Side-chain variation in a minibinder against an actinomycete phosphatase-domain protein

A binder for this site on the phosphotyrosine protein phosphatase I domain-containing protein from Actinomycetes faces mixed chemistry. Leucines and aromatic rings lie beside a strand with available backbone groups, while charged residues line the nearby helices and loops. All structures and binding effects described here come from computation rather than experiment.

Target sequence: MIVRQRILLFVCPHGAGKSRIAAAWFNGSAPPGWLATTAGITPQTEVSEHAPRLLAGTAVAELLDKAPPRPLTAVPGAAFTVAIDCPAEAVAPTVSWRLDNPGFDEAMGAELRTRAQDLAGLLGGEHSRSELEADRVIGPPDVEQATEVP

Starting binder sequence: NYQQQLANLSPEERAEYLKQQKAKIERMKKIAEKYGVNPKVMEKVVKYVEKNGFSRRLVRKSRKLARKRGLPKGDFLFYYIIQIMLVIIREEQ

Predicted complex (target, then binder):
């Protein structure tokens, strides 16, 4: 049967480096029904040489999208949008990532891997309304409240 | 359901529960700003939580992931916000 496909959109300034690396790692761990793609606010002509370099030798190197960078308008209807190191007002994202390691080196590659894989794990669970409704019970504070969540 | 359970509390119990819920929501808003969650997205999350309450299961999942990543204790709410967003996205489709 055909499974409905949801698009996760990674956006960075040029749609050629940071977003491409994040999308490759996401797609390597993508839960059923999700596919990552990319856009740039001001797309450059070609994929950044940093993207294949930082993915070389990894399990996801072959998942790198090598198509020319595309504008936001080329990817309508994304279900979830991540803006990476670019203005939120230009993107209207679900969440904005401000990288701790923005410098196109191994540390950036590792950070993008971790963030993308975490997001894939979060998206992969079943999150139905009926499951959530079954969990919601008003009562005295439970053990989790007693641990003094700050 | 949550709204009926809330209505069945005594006035004192309901006031205390809603006070604690409001405090958790305010912490969620601070965490949302810290982690870059869109304010319009947070409006939806807050409305959802006010209508439906907190899910104990999703809180536990969020705390587990936050401990695995070594986040500050209160920052598990970031993962909770994302999980509620996914519920909302699924319901809109």
């Amino acid at each position: 049967m055909i499974v409905r496909q949801r698009i996760l959109l990674f956006v960075c300034p040029h749609g050629a480096g940071k977003s491409r690396i994040a999308a490759a790692w996401f797609n390597g761990s993508a839960p059923p029904g999700w596919l990552a793609t990319t856009a740039g606010i001001t797309p450059q002509t070609e994929v950044s040489e940093h993207a294949p370099r930082l993915l070389a030798g990894t399990a996801v190197a072959e998942l790198l999208d090598k198509a020319p960078p595309r504008p936001l308008t080329a990817v309508p209807g994304a279900a979830f949008t991540v803006a990476i190191d670019c203005p939120a007002e230009a993107v209207a994202p679900t969440v904005s990532w401000r990288l701790d390691n923005p410098g196109f080196d191994e540390a950036m590659g590792a950070e993008l891997r971790t963030r993308a894989q975490d997001l894939a794990g979060l998206l992969g669970g079943e999150h139905s309304r009926s499951e959530l409704e079954a969990d919601r019970v008003i009562g005295p504070p439970d053990v989790e409240q007693a641990t003094e969540v700050p | 359901n949550y709204q009926q359970q809330l209505a069945n509390l005594s006035p004192e119990e309901r006031a205390e529960y809603l006070k604690q819920q409001k405090a958790k929501i305010e912490r969620m808003k601070k965490i949302a700003e810290k982690y870059g969650v869109n304010p319009k997205v947070m409006e939806k999350v807050v409305k959802y939580v006010e209508k439906n309450g907190f899910s104990r299961r999703l809180v536990r999942k969020s705390r587990k992931l936050a401990r695995k990543r070594g986040l500050p204790k209160g920052d598990f709410l970031f993962y909770y916000i994302i999980q509620i967003m996914l519920v909302i996205i699924r319901e809109e489709q």

The 93-residue binder lays helices 4 and 5 across target Phe80, Leu122 and Leu132. Every mutation is in the binder, and each variant is built on and compared with the incumbent, the best design so far.

The first variant combines three loop mutations: Gly36 to Tyr, Asn38 to Met and Lys73 to Asn. Gly36 and Asn38 hydrogen-bond to the target backbone at Pro93, Thr94 and Ser96, while Lys73 grazes target Pro150. The combination is predicted to be strongly affinity-reducing, and no reliable binding arrangement emerges. Bulkier side chains may disrupt the backbone pairing, although no single mutation can be blamed.

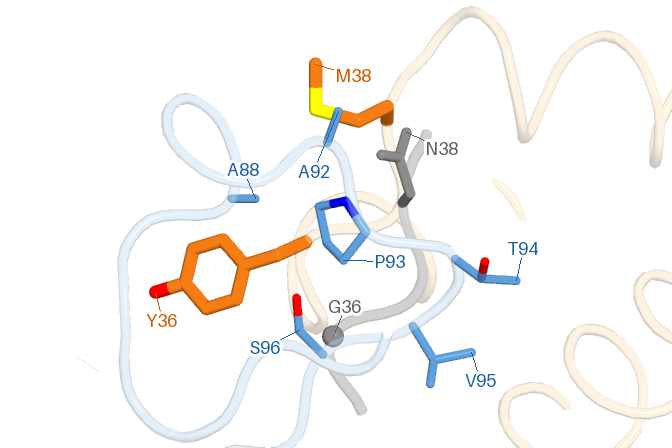
Gly36 to Tyr and Asn38 to Met near target Pro93, Thr94 and Ser96, with old side chains gray, new ones orange and target residues blue. Only one of the repeated predictions is pictured each time, with dashes for its possible hydrogen bonds; the discussion ignores those that don't recur across predictions.

Arg69 to Gln, in helix 4, replaces a residue that contacts target Thr114 and forms a salt bridge with target Asp118. The result is likely a poorer binder than the incumbent. Gln69 still lies against Asp118 but is neutral, suggesting that the charge pair matters.

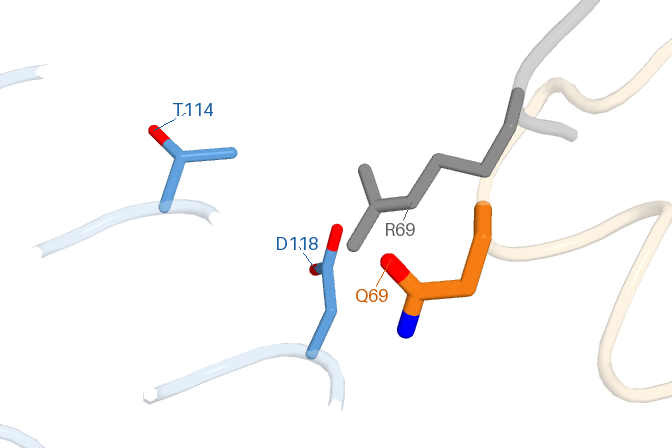
Arg69 to Gln beside target Thr114 and Asp118.

Arg69 to Lys exchanges the same partner of target Thr114 and Asp118 for another cation. This variant shows greatly improved predicted binding and becomes the incumbent. Lys69 keeps the salt bridge without touching Thr114. Its compact charged group may suit Asp118 better, but the contacts, some of which are lost elsewhere, do not explain so large a gain.

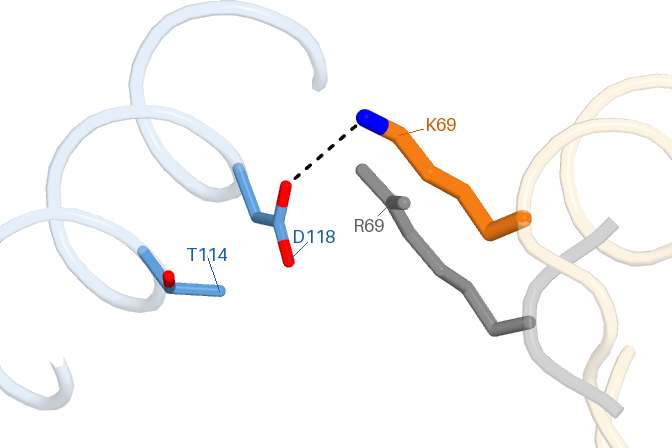
Arg69 to Lys beside target Thr114 and Asp118.

Gly36 to Thr, Lys69 to Arg and Met85 to Ile come together. Gly36 pairs with the backbone of target Ser96, Lys69 bridges to target Asp118, and Met85 in helix 5 scarcely reaches target Thr94. The set is predicted to enhance affinity, and all three mutations are carried forward. Thr36 adds a hydrogen bond to the Ser96 backbone, Arg69 retains the bridge, and Ile85 rests against target Phe80 and Thr94. Since arginine fared worse than lysine in isolation, the benefit probably comes from Thr36, Ile85 or both.

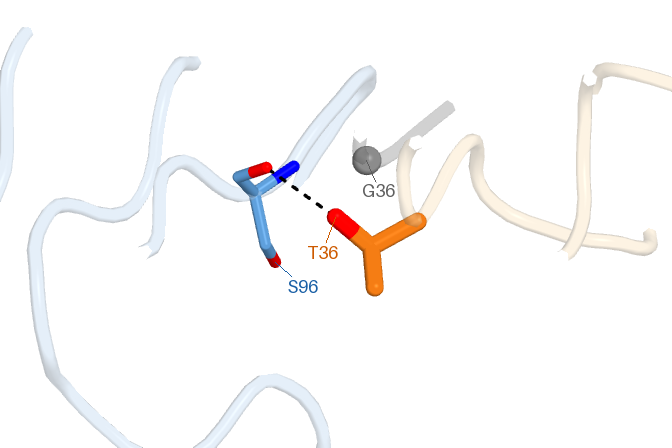
Gly36 to Thr beside target Ser96.

The next variant carries Leu58 to Asn in helix 4, with Arg90 to Ser and Glu91 to Asp in helix 5. Leu58 contacts target His127 and Leu132, Arg90 engages target Glu126 and nearby backbone, and Glu91 pairs with target Arg129. It is predicted to be a far poorer binder than the incumbent. Asn58 keeps only Leu132, and both salt bridges disappear. Shorter reach and lost hydrophobic character could each contribute.

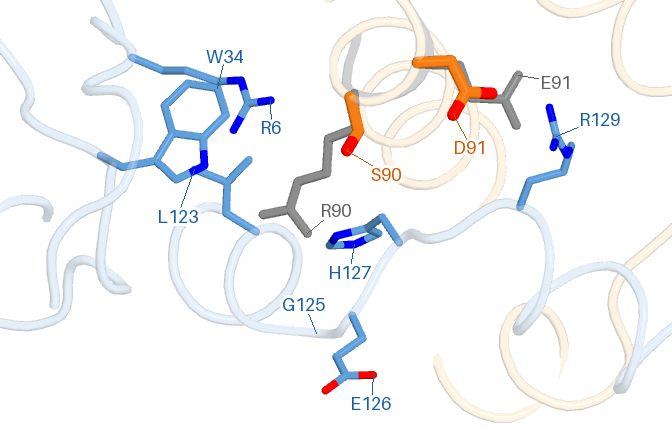
Arg90 to Ser and Glu91 to Asp near target Arg6, Glu126 and Arg129.

Lys24 to Tyr alters a helix 2 residue that only brushes target Gln145. Modelled binding is essentially unchanged, and the incumbent stays. Tyr24 lies against target Pro140 and Pro141 and hydrogen-bonds to target Asp142, while binder Arg90 loses its bonds to the target backbone. These changes may cancel, or contact with this loop may be worth little.

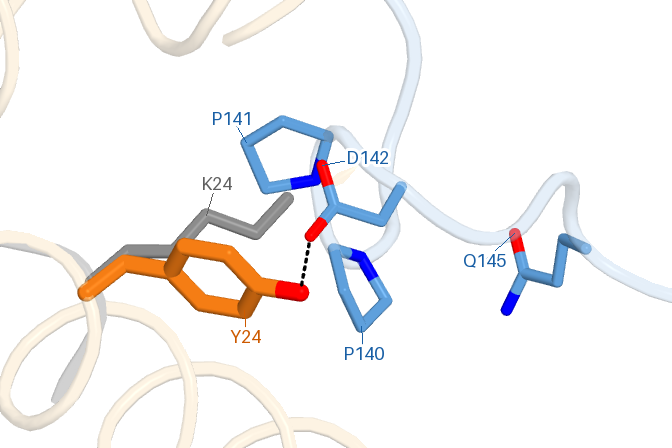
Lys24 to Tyr near target Pro140, Pro141, Asp142 and Gln145.

Val41 to Met in helix 3 accompanies Ile82 to Phe and Ile89 to Thr in helix 5. Val41 touches target Thr94, and the isoleucines together cover target Ala79, Phe80 and Leu122. The change is computed to be sharply affinity-reducing, and the binder cannot be placed with confidence. Crowding at two positions and added polarity at the third may spoil the fit, but their effects are not separated.

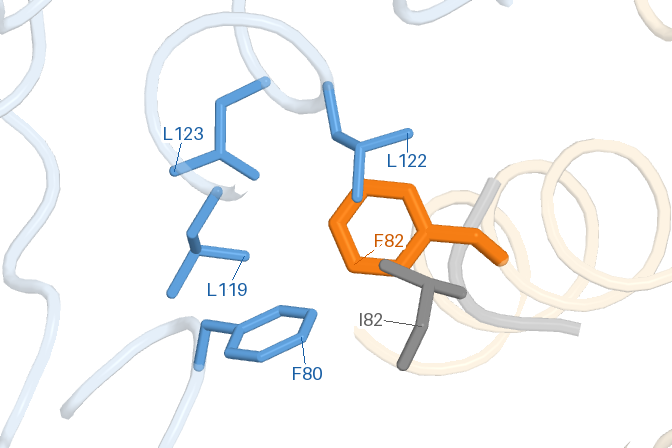
Ile82 to Phe among target Phe80, Leu119, Leu122 and Leu123.

Asn52 to Met, Arg56 to Met and Ile85 to Val span helices 3 to 5. The first two residues hydrogen-bond through their backbones to target Arg136 and Asp135, and Ile85 contacts target Phe80 and Thr94. The variant is likely on par with the incumbent and is not kept. Both backbone bonds survive, which may explain the tolerance. Met52 adds packing against target Glu133 and Arg136, whereas the shorter Val85 loses Thr94.

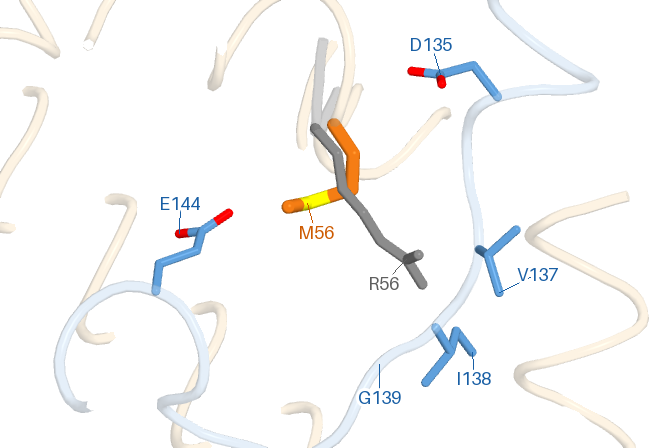
Arg56 to Met near target Asp135, Val137 and Ile138.

Ile82 to Leu moves a branch point in a side chain lying against target Phe80 and Leu122. Predicted binding stays about the same, so isoleucine remains. Leu82 keeps only Leu122, but binder Leu86 now touches both target residues and plausibly compensates.

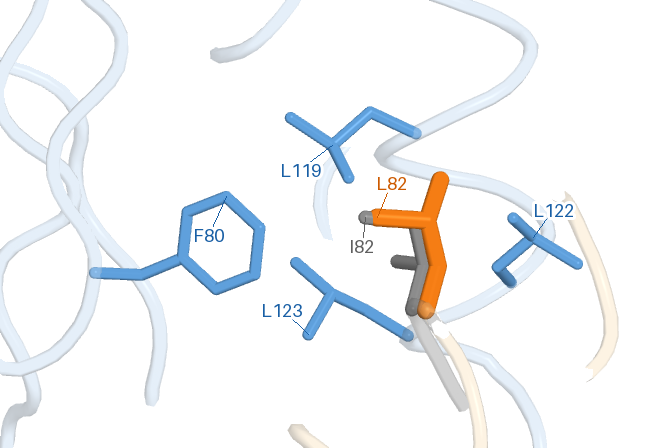
Ile82 to Leu among target Phe80, Leu119, Leu122 and Leu123.

Arg90 to Lys replaces a residue that bridges to target Glu126, hydrogen-bonds to the backbone of target Leu123 and Gly125, and sits near the like charge of target Arg6. The mutation is predicted to be affinity-neutral and is not retained. Lys90 merely skims target Arg6 and His127. The arginine's polar bonds may therefore bring little net benefit, perhaps because repulsion offsets them.

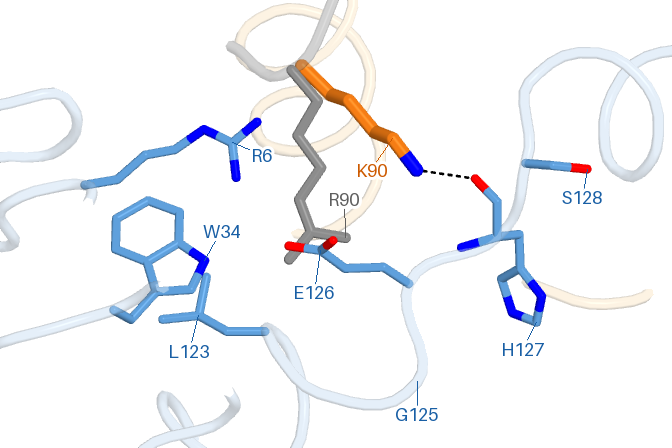
Arg90 to Lys near target Arg6, Leu123, Gly125 and Glu126.

Arg57 to Asn, in helix 4, changes a residue with a salt bridge to target Glu131 and a backbone hydrogen bond to target Asp135. The variant is expected to bind about as well as the incumbent, which stands. Asn57 simply rests against Glu131, suggesting that this charge pair adds little, as is common where water competes.

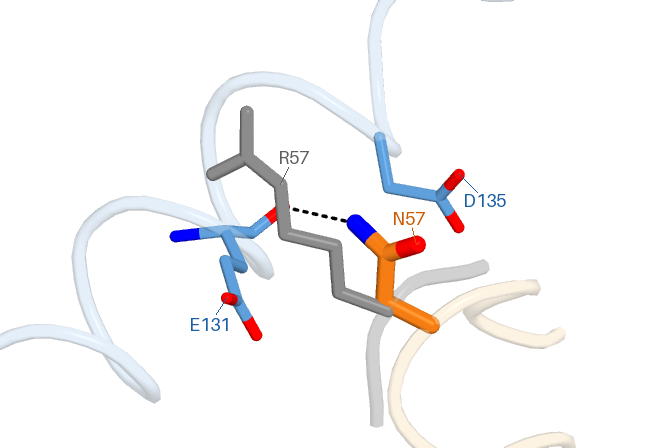
Arg57 to Asn beside target Glu131 and Asp135.

Ser55 to His and Gly74 to Glu, both in loops, join Gln83 to Met in helix 5. Ser55 hydrogen-bonds to target Asp135, Gly74 grazes target Pro150, and Gln83 contacts target Leu122. The variant shows little change in computed binding and is set aside. His55 bonds instead to the backbone of target Leu132, Glu74 has no lasting partner, and Met83 keeps Leu122. This looks like an exchange of comparable contacts.

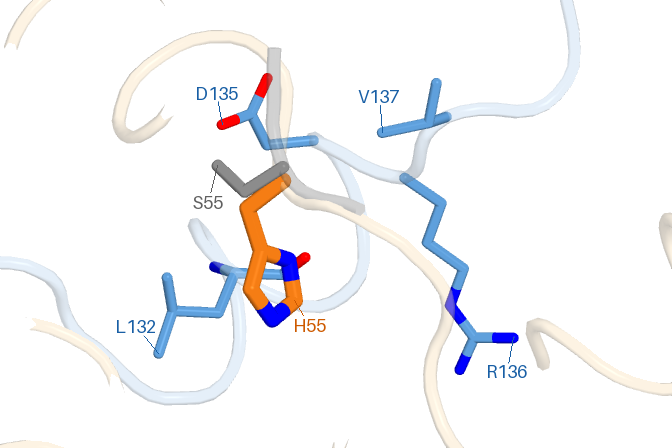
Ser55 to His near target Leu132, Asp135, Arg136 and Val137.

Leu86 to Gly removes a helix 5 side chain that lies against target Trp34 and Leu123. The mutation is predicted to be affinity-enhancing, and this variant becomes the incumbent. Gly86 hardly meets Leu123, but binder Ile89 now reaches Trp34, binder Gln93 contacts target Arg6, and binder Arg57 hydrogen-bonds to target His127. Binder Arg90 also no longer sits close to Arg6. Although glycine usually destabilizes helices, removing bulk here may let the neighbors settle more favorably.

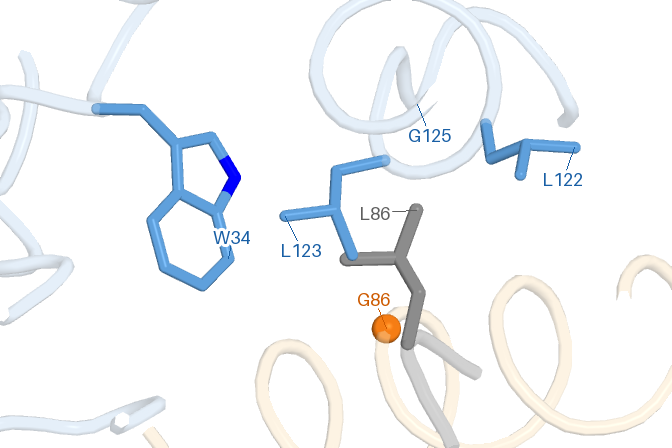
Leu86 to Gly near target Trp34, Leu122, Leu123 and Gly125.

Ser55 to Arg lengthens a loop residue that now makes only marginal contact with target Asp135. The result is likely on par with the incumbent and is not adopted. Arg55 touches target Leu132 and Val137 and bonds to the Leu132 backbone, a gain possibly balanced by the loss of binder Arg57's bond to target His127.

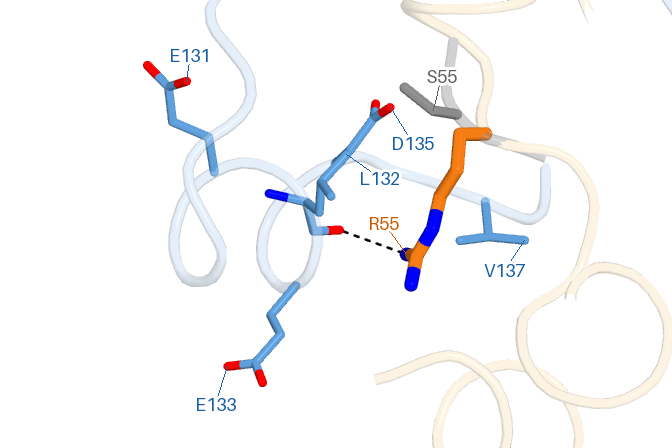
Ser55 to Arg near target Leu132, Asp135 and Val137.

Lys24 to Arg changes a helix 2 residue that now just brushes target Asp142. Predicted binding is effectively unchanged, and lysine stays. Arg24 only grazes target Pro141, and salt bridges gained elsewhere bring no evident benefit. As with tyrosine, the position appears peripheral.

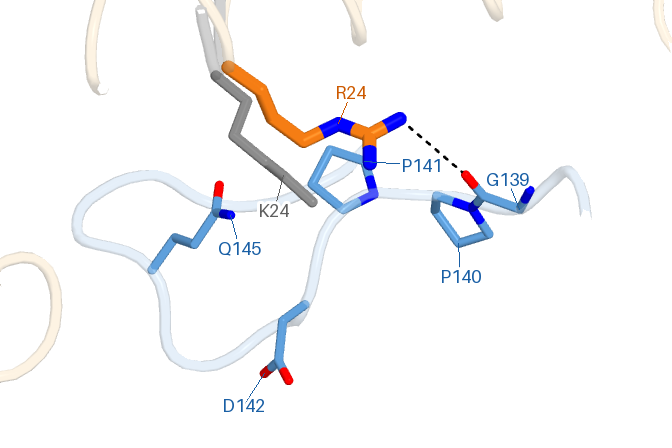
Lys24 to Arg near target Pro141, Asp142 and Gln145.

Asn8 to Gln, Asn38 to Ser and Leu58 to Ile are combined next. Asn8 in helix 1 has no persistent contact, Asn38 bonds to the backbone of target Pro93 and Thr94, and Leu58 touches target Leu132. The set is modelled as affinity-neutral and is not carried forward. Gln8 remains unengaged, and Ile58 shifts to target His127. Ser38 loses the Pro93 bond but preserves backbone pairing with Thr94, which may be the more important interaction.

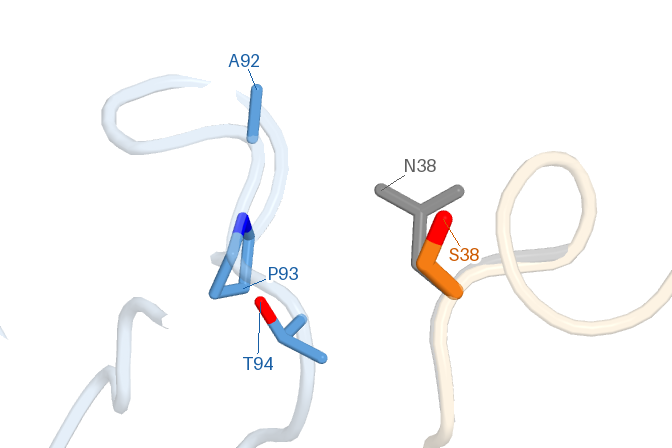
Asn38 to Ser beside target Ala92, Pro93 and Thr94.

Phe54 to Trp accompanies Leu58 to Gly and Ile82 to Tyr. The loop residue Phe54 has no stable target partner, Leu58 contacts target Leu132, and Ile82 contacts target Phe80 and Leu122. Predicted binding is on par with the incumbent, which is retained. The binder shifts position, Trp54 skims target His127, and Gly58 loses contact. Tyr82 keeps both partners, adds target Val95 and Leu119, and hydrogen-bonds to target Trp97, perhaps offsetting losses elsewhere. An aromatic ring can thus fit here, at least in this variant containing Gly86.

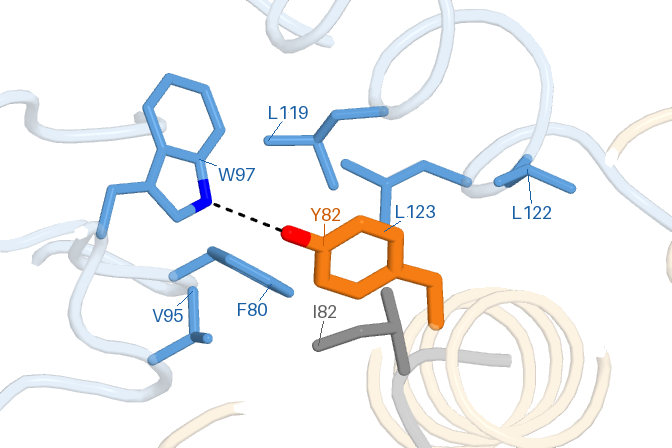
Ile82 to Tyr among target Phe80, Val95, Trp97, Leu119 and Leu122.

The best design overall differs from the start by Gly36 to Thr, Met85 to Ile and Leu86 to Gly. It is predicted to bind far better than the starting design, with a confidently modelled interface.

Final binder sequence: NYQQQLANLSPEERAEYLKQQKAKIERMKKIAEKYTVNPKVMEKVVKYVEKNGFSRRLVRKSRKLARKRGLPKGDFLFYYIIQIIGVIIREEQ

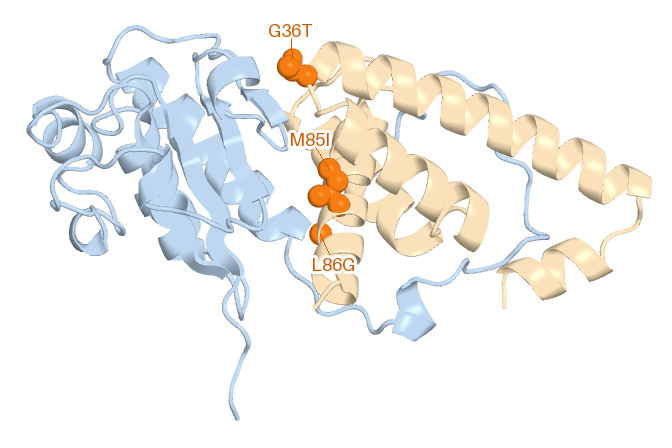
The final complex, with the target pale blue, the binder pale orange and side chains that differ from the start shown as orange spheres.

The predictions favor a binder whose helix 5 covers target Trp34, Phe80 and Leu122 with hydrophobic side chains, here isoleucines at 82, 85 and 89, with glycine preferred to leucine at 86. They also favor a loop that pairs with the backbone of target Thr94 and Ser96, using compact polar residues such as threonine at 36 and asparagine or serine at 38. Binder position 69 is best given a positive charge facing target Asp118. Lysine leads arginine in the only direct comparison, although it is untested alongside the final mutations.

Extra contacts from binder positions 24 and 55 bring no predicted advantage, and the salt bridge at either 57 or 90 appears dispensable on its own. The predictions argue against neutral glutamine at 69 and against three combinations whose members cannot be judged separately: bulky residues at 36 and 38 with asparagine at 73, larger residues at 41 and 82 with a polar one at 89, and a polar residue at 58 with shortened side chains at 90 and 91.